# Side-chain changes in a minibinder for thioredoxin

The target was thioredoxin from Dysgonomonadaceae.

Target sequence: MKKNFSLFIALIIVFPIFSGNPPEKSAPAKPIELTKSEFIAKIFDYEKNPEIWKYNGDKPAIVDFYATWCGPCRVTAPILADLASEYGETIYVYKIDVDKEPELASVFGIQSIPTFIFIPRTGDPQMAMGALPKETFKKVIDDFLLQKTSLRE

Starting minibinder: EVILDVDGKEIPAIIDVEFDNEDGSNTITVRVFFGDDYVELFFPEKPIVKTRIQFIEYEGILFEVVAKRYGKNDVELVIYVDGEEKLRERIQ

Co-folded model of the target and the binder:
Amino acid sequence: MKKNFSLFIALIIVFPIFSGNPPEKSAPAKPIELTKSEFIAKIFDYEKNPEIWKYNGDKPAIVDFYATWCGPCRVTAPILADLASEYGETIYVYKIDVDKEPELASVFGIQSIPTFIFIPRTGDPQMAMGALPKETFKKVIDDFLLQKTSLRE
Amino acid sequence: EVILDVDGKEIPAIIDVEFDNEDGSNTITVRVFFGDDYVELFFPEKPIVKTRIQFIEYEGILFEVVAKRYGKNDVELVIYVDGEEKLRERIQ
């Protein structure tokens, strides 16, 4: 008689926790546009947690707040596309159009564009305003998001 | 005024922190000057992202200026060069 009450069967059932989080293959070589609902699901539910940051993602991320009329944003866009391709297995690269998502811009106090939020897997995010060179993005990714050289707190 | 040591080179910097509590705004503005150039990091009263960063190149050195707001009149400033911490100041 086979019963689920054996210690071996209980241990096997605990192992299905493996199915909880298979690694998602990074599909796109380009930044992913987010709506409010996608931002809440993938990044941070600011409606549930208005005062305390709680990241919902499984990899570090960059979020680019931009607008289509923004000249410096257009300079930054190909840089972020390159980074999305180069780091596609280790970070997410997202973008948010402030004209389509004015509530998101308001919640984060976006006063100028481009603005970038750098989100580590654990700990608090950091925000930078203004266009950045590619080498600067790579330093932030390697040192802060991926922690290859030092820990920042 | 502080002195930053970058591979034996002494770089002076001026830190200016403004706490503006007029009319309930309760904002913090951090400015860090290198010569005549500066970066500015601005914080509203209750920012969701409490850590702001800015970059400035001065005399061939790229400085990463990081400030975190802890409270109403409470901010910490850290300056990095090549990932190495050169300054840490808590200002209240």
């Amino acid at each position: 008689m086979k019963k689920n009450f054996s210690l071996f069967i209980a241990l096997i059932i605990v192992f299905p926790i493996f199915s909880g989080n298979p690694p998602e293959k990074s599909a796109p070589a380009k930044p992913i546009e987010l709506t409010k609902s996608e931002f809440i699901a993938k990044i941070f539910d600011y409606e549930k947690n208005p005062e305390i940051w709680k990241y919902n993602g499984d990899k570090p991320a960059i979020v680019d707040f931009y607008a289509t009329w923004c000249g410096p944003c257009r300079v930054t866009a190909p840089i972020l596309a390159d980074l999305a391709s180069e780091y596609g297995e280790t970070i997410y690269v997202y973008k948010i159009d402030v004209d389509k998502e004015p509530e998101l811009a308001s919640v984060f106090g976006i006063q100028s564009i481009p603005t970038f939020i750098f989100i580590p897997r654990t700990g608090d995010p950091q925000m930078a305003m203004g266009a950045l060179p590619k080498e600067t993005f790579k330093k932030v990714i390697d040192d802060f998001l991926l922690q290859k050289t030092s820990l920042r707190e | 005024e502080v002195i930053l040591d970058v591979d034996g080179k002494e770089i002076p910097a001026i830190i200016d922190v403004e706490f503006d509590n007029e009319d309930g705004s309760n904002t913090i503005t951090v400015r860090v000057f290198f010569g005549d150039d500066y970066v500015e990091l601005f914080f509203p009263e209750k920012p969701i992202v409490k850590t702001r960063i800015q970059f400035i190149e001065y005399e061939g050195i790229l400085f990463e200026v990081v400030a975190k707001r802890y409270g109403k009149n409470d901010v910490e400033l850290v300056i990095y060069v090549d990932g190495e911490e050169k300054l840490r100041e808590r200002i209240q």

Every structure and every effect on binding described here was a computational prediction, and none was measured.

## Around the contact surface

We began with E10K and E40N, at binder glutamates that had no lasting contact with the target. The mutant was predicted to be a stronger hit than the starting design, and it became the template, our base for further changes. Neither new side chain engaged the target, although the binder's Leu41 now packed against target Met129. The changes may have acted indirectly, perhaps by reducing negative charge.

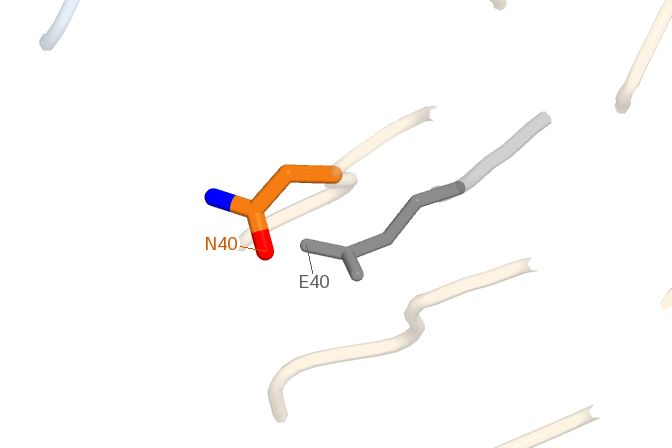
E40N, with no target residue near enough to draw; close-ups show old side chains in gray, new ones in orange and target residues in blue. Here and below, any dashes link polar atoms that lie close in one sampled model; the text goes by what most predictions agree on, which may be fewer bonds.

## The pairing strand and its neighbours

Next came R52M and I53Y. The binder's Arg52 lay against target Met127, while Ile53 touched target Gln126 and Ala128 and formed backbone hydrogen bonds with Met127 and Met129. With these changes, binding would probably be unaffected, so the template stayed. Met52 still met target Met127, and Tyr53 kept the backbone bonds while packing against Phe118, Met127 and Ala128. Preserving this strand pairing may have mattered more than the exact side chains.

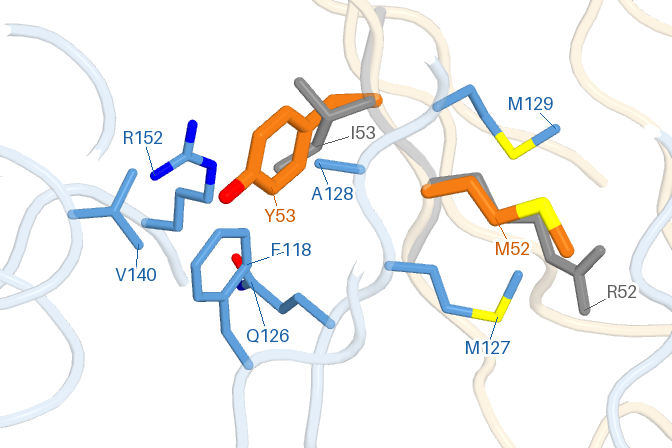
I53Y and R52M beside target Phe118 and Gln126 through Met129.

We then combined F42R, I48T and Y80V. The binder's Phe42 touched target Gln111, Tyr80 touched target Arg152, and Ile48 sat among target Phe44, Trp53, Val107 and Phe108. This variant was predicted to be a weaker binder than the template. Arg42 kept its partner and Val80 did not. Thr48 hydrogen-bonded to the backbone of target Val107 but lost Trp53. A small polar residue plausibly suited that hydrophobic patch poorly, though the other changes could have contributed.

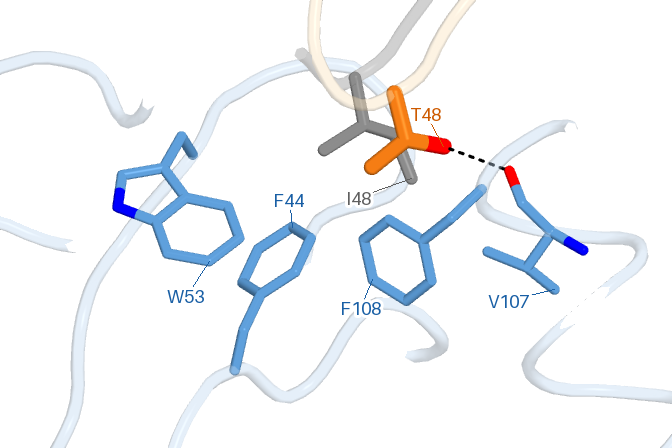
I48T among target Phe44, Trp53, Val107 and Phe108.

In T51R with Q54L, the binder's Thr51 had rested on target Gln126 and bonded to the Met127 backbone, and Gln54 had grazed target Met129. The mutant was expected to bind far less strongly. Leu54 packed on target Met129, and Arg51 gained a hydrogen bond to Gln126 and a salt bridge to Glu153. However, Arg51 also approached the like-charged target Arg152, and the binder's Ile53 lost its backbone bond to Met129. Repulsion and frayed pairing may have outweighed the additions.

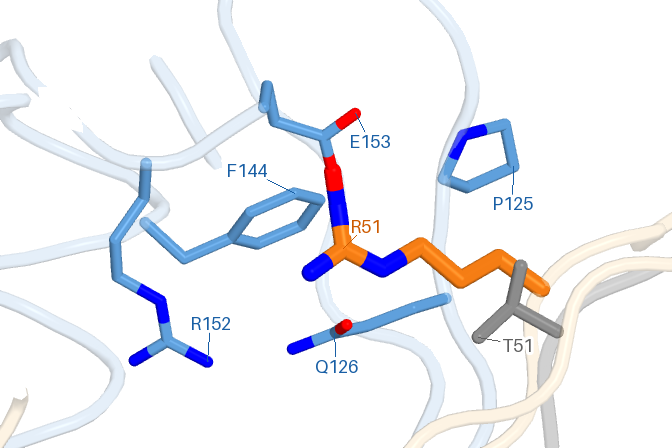
T51R with target Gln126, Arg152 and Glu153.

The next mutant carried V49G, R52F and I53S. Alongside the strand contacts of Arg52 and Ile53, the binder's Val49 had nestled against target Phe108, Ile117, Pro125, Gln126 and Met127. The calculation estimated that these changes greatly diminished binding. No reliable bound arrangement emerged, so there were no contacts to inspect. Glycine and serine probably removed too much hydrophobic surface, but no one change could be blamed.

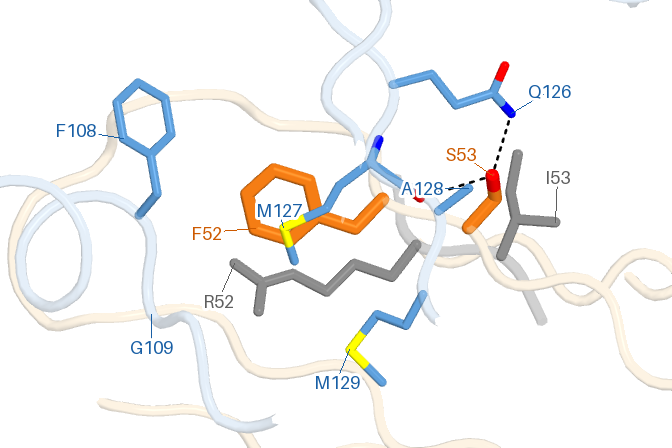
I53S and R52F with target Phe108, Gly109 and Gln126 through Met129.

F42E, R52V and I53G replaced the binder residue at target Gln111, along with the same strand residues facing Gln126 through Met129. The predicted outcome was a large loss of affinity. Glu42 hydrogen-bonded to target Gln111 and Val52 still touched Met127, but the binder shifted. Gly53 lost both its packing and the backbone bond to Met129, and the binder's Val49 left target Ile117. Glycine, flexible and without a side chain, probably supported the strand poorly.

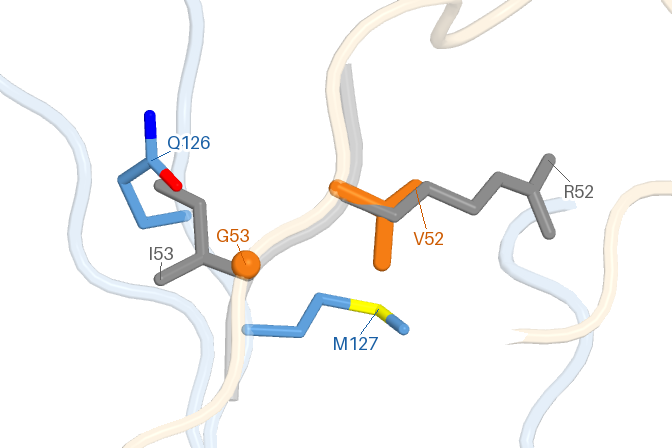
I53G and R52V at target Gln126 and Met127, with the old binder overlaid on the new pose.

We turned to T51I and F55Y, where the binder's Thr51 met target Gln126 and Met127, and Phe55 lay on target Leu132 and Thr136. This mutant was predicted to be a weaker hit than the template. Both new residues kept those partners, though the binder's Leu41 came away from target Met129. The contacts offered little explanation.

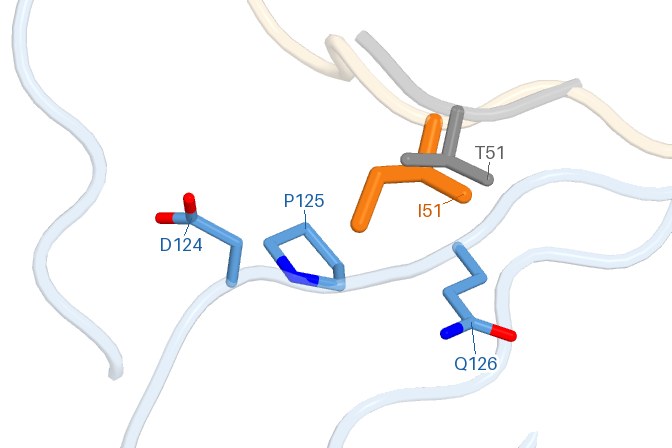
T51I near target Asp124, Pro125 and Gln126.

F42L and Y80I altered the binder's aromatic contacts with target Gln111 and Arg152, respectively. Were these changes made, binding would probably stay about the same, and we kept the template. Leu42 still packed on Gln111, while Ile80 no longer held the target. The contact with Arg152 therefore looked dispensable.

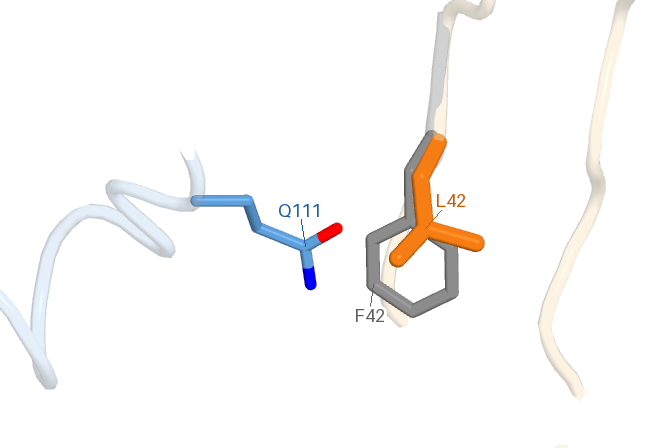
F42L at target Gln111, with the old binder overlaid on the new pose.

Then came T51N, F55M and Y80H, at binder positions touching target Gln126 and Met127, Leu132 and Thr136, and Arg152, in that order. The variant was computed to be a much weaker binder than the template. Asn51 retained its contacts, Met55 lost Thr136, and His80 lost Arg152. Asparagine favors strands less than threonine does, and methionine lacks a flat ring, so either might have loosened the interface.

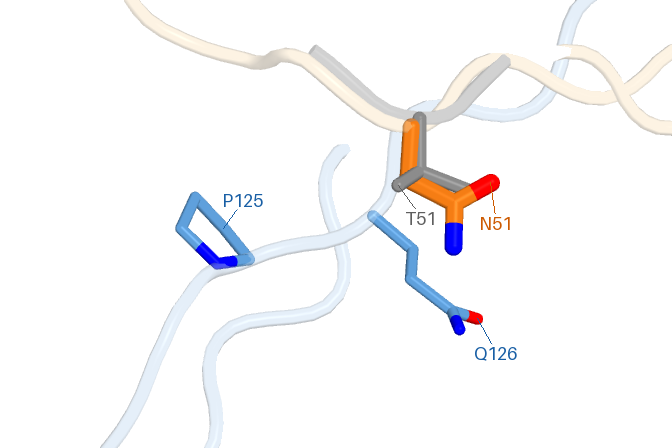
T51N beside target Pro125 and Gln126.

In V49T, R52Y and E64K, the binder's Val49 had filled the site around target Ile117, Arg52 had touched target Met127, and Glu64 had no stable partner. The mutant was expected to bind much less strongly. Tyr52 kept Met127 and Lys64 brushed target Gln126, but Thr49 lost Ile117 and Gln126. Threonine resembles valine in shape, so a hydroxyl in a largely nonpolar site was one likely cost, despite some new packing elsewhere.

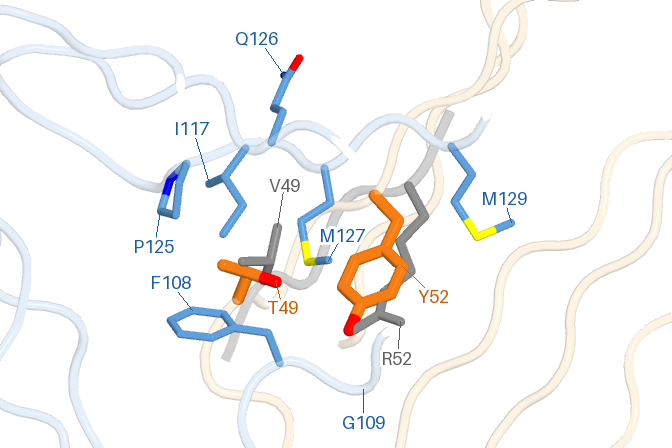
V49T and R52Y with target Phe108, Ile117, Pro125, Gln126 and Met127.

We next tried F42I, R52F and E64S. The binder's Phe42 and Arg52 touched target Gln111 and Met127, respectively, and Glu64 was unengaged. The calculation indicated diminished binding. Ile42 only skimmed Gln111, Phe52 added target Met129, and Ser64 stayed free. Poorer packing at 42 could have been responsible, although every mutant with a ring at 52 had also fared badly.

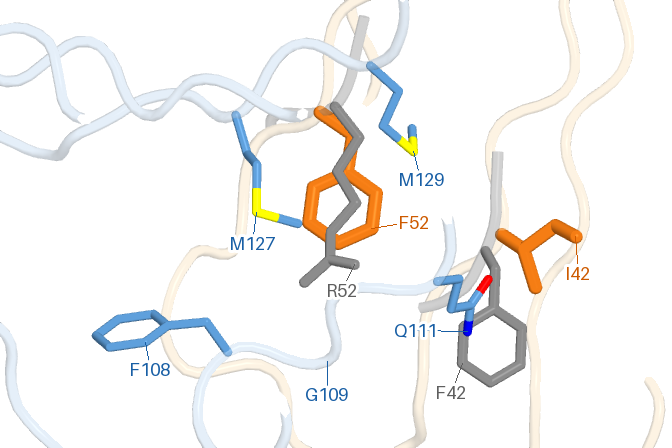
R52F and F42I with target Gln111, Met127 and Met129.

I53V and F55Y changed the binder's Ile53, at target Gln126 through Met129, and Phe55, at target Leu132 and Thr136. The prediction was essentially no change in affinity, leaving the template in place. Both positions kept all their contacts, as might be expected of such similar side chains. Tolerance of Tyr55 here suggested that T51I had caused the earlier decline in that pair.

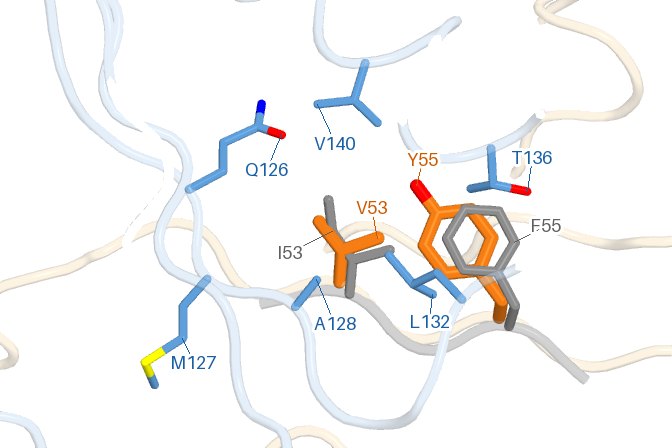
I53V and F55Y with target Gln126, Ala128, Leu132 and Thr136.

## The flanking strands

The following mutant paired Y38E with F42W. The binder's Tyr38 had no persistent target contact, and Phe42 touched target Gln111. It was predicted to be a stronger hit and became the new template. Glu38 remained unengaged, whereas Trp42 covered target Gly109 as well as Gln111, and the binder's Arg52 reached target Met129. Glycine leaves backbone accessible to a broad ring, which made tryptophan the likelier contributor, though it was never tested alone.

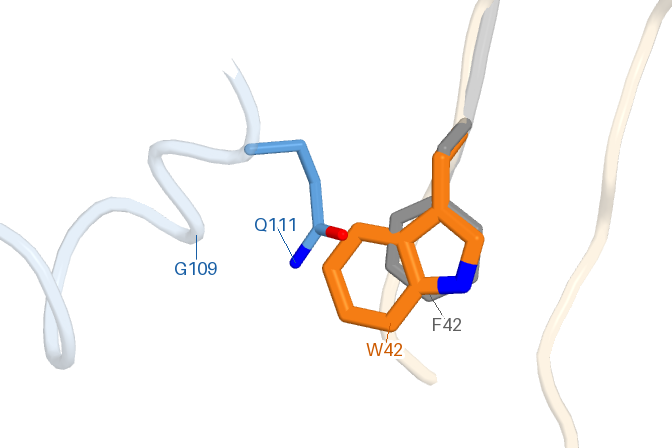
F42W beside target Gly109 and Gln111.

We then made F55Y, L62E and Y80H. The binder's Phe55 lay on target Leu132 and Thr136, Leu62 grazed Thr136, and Tyr80 grazed target Arg152. Binding would probably be little altered, so these changes were not kept. Tyr55 and Glu62 preserved their contacts, and His80 let go. The binder also lost Arg52's contact with target Met129 and a salt bridge from Glu64 to target Arg152, suggesting that neither was essential.

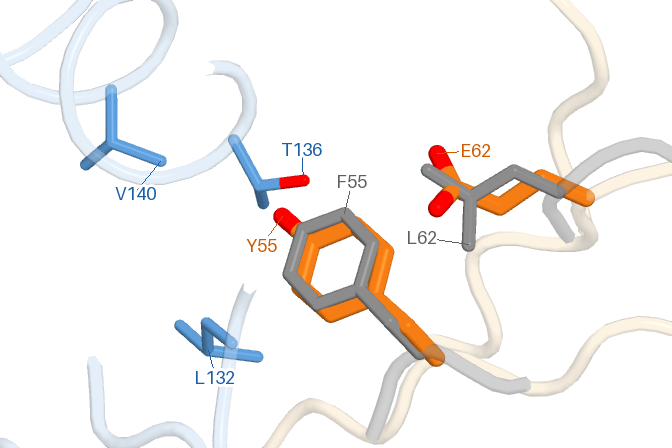
F55Y and L62E near target Leu132, Thr136 and Val140.

## The loop at the aromatic patch

For L41F, I48P and L62I, the binder's Leu41 had touched target Met129, Ile48 had occupied the patch around target Phe44, and Leu62 had brushed target Thr136. The variant was predicted to be a weaker binder than the template. Phe41 kept Met129, and Ile62 lost its faint contact. Pro48 retained target Val107 and Phe108 but lost Phe44 and Trp53, so the short, rigid proline probably left the patch underfilled.

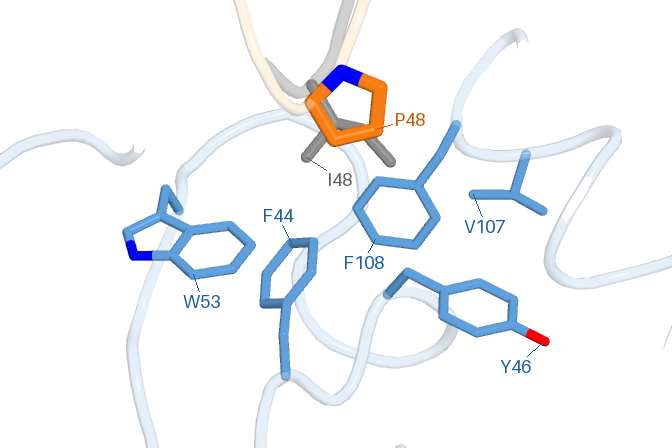
I48P with target Phe44, Tyr46, Trp53, Val107 and Phe108.

Another mutant combined E1S, K46P and I48Y. The binder's Glu1 had no steady partner, Lys46 skimmed target Glu51, and Ile48 touched target Phe44, Trp53, Val107 and Phe108. It was expected to bind more strongly, and it became the template. Ser1 stayed free, and Pro46 lightly touched target Pro50, Glu51 and Val107. Tyr48 gave up Trp53 but added Tyr46 and Pro50 of the target, hydrogen-bonding to the Pro50 backbone. The binder's Pro44 also met target Gly109, while Val49 lost Phe108 and Arg52 lost Met129. Tyrosine's ring and hydroxyl plausibly suited the patch and its rim, and proline may have stiffened the loop, but their effects were not separated.

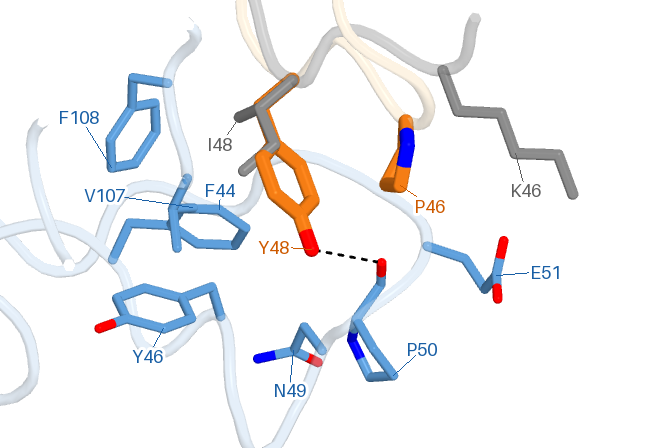
I48Y and K46P with target Phe44, Tyr46, Pro50, Glu51, Val107 and Phe108.

## The periphery

N40A and Y80F changed the binder's Asn40, which just reached target Met129, and Tyr80, which now had no steady contact. The calculation estimated that binding hardly changed, and the template stood. Ala40 made no lasting contact, while Phe80 packed on target Arg152. Once again, that contact seemed to count for little.

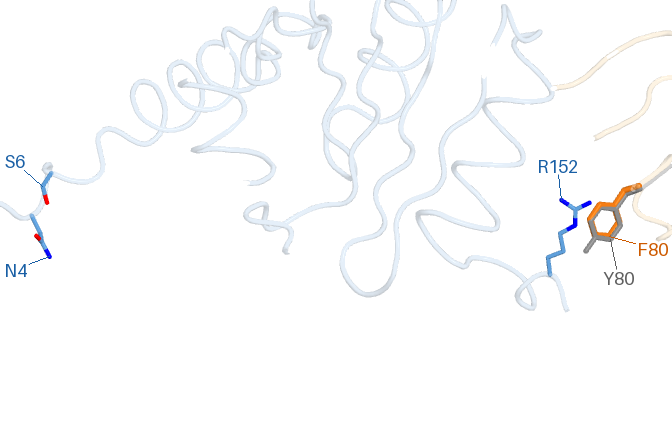
Y80F near target Asn4, Ser6 and Arg152.

## What this target wanted from a binder

The best design carried E1S, E10K, Y38E, E40N, F42W, K46P and I48Y. It was predicted to bind far better than the starting design, with a confidently modelled interface.

Best sequence: SVILDVDGKKIPAIIDVEFDNEDGSNTITVRVFFGDDEVNLWFPEPPYVKTRIQFIEYEGILFEVVAKRYGKNDVELVIYVDGEEKLRERIQ

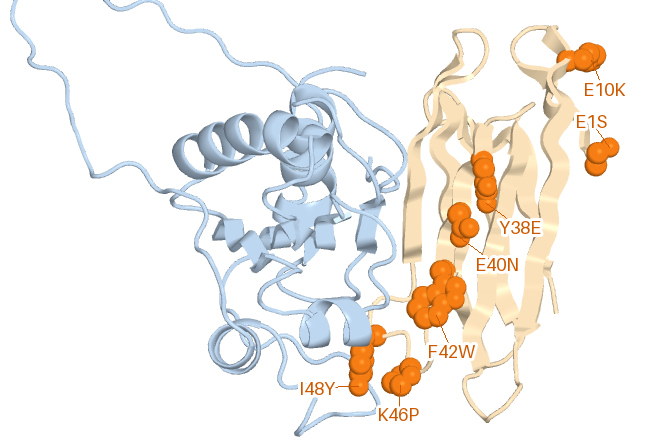
The whole final complex, with the target pale blue, the binder pale orange and side chains that differ from the start as orange spheres.

Because changes always came in groups, the preferences at individual positions remained inferences. The predictions favored a binder strand whose residues 51 and 53 paired their backbones with target Met127 and Met129. Threonine was preferred at 51, and 53 accepted isoleucine, valine or tyrosine. Binder position 52 suited a long, flexible arginine or methionine over target Met127, with Leu41 covering target Met129.

Around that strand, the predictions favored hydrophobic packing: the binder's Val49 against target Ile117 and Pro125, Tyr48 in the patch of target Phe44, Tyr46, Val107 and Phe108, and Trp42 over target Gly109 and Gln111. Phenylalanine or tyrosine at binder position 55 served for target Leu132 and Thr136.

They argued against glycine or serine at binder position 53, glycine or threonine at 49, threonine or proline at 48, rings at 52, and arginine, isoleucine or asparagine at 51. Contacts with target Arg152 brought little predicted benefit, and added hydrogen bonds or salt bridges did not rescue mutants that had lost central packing or strand pairing.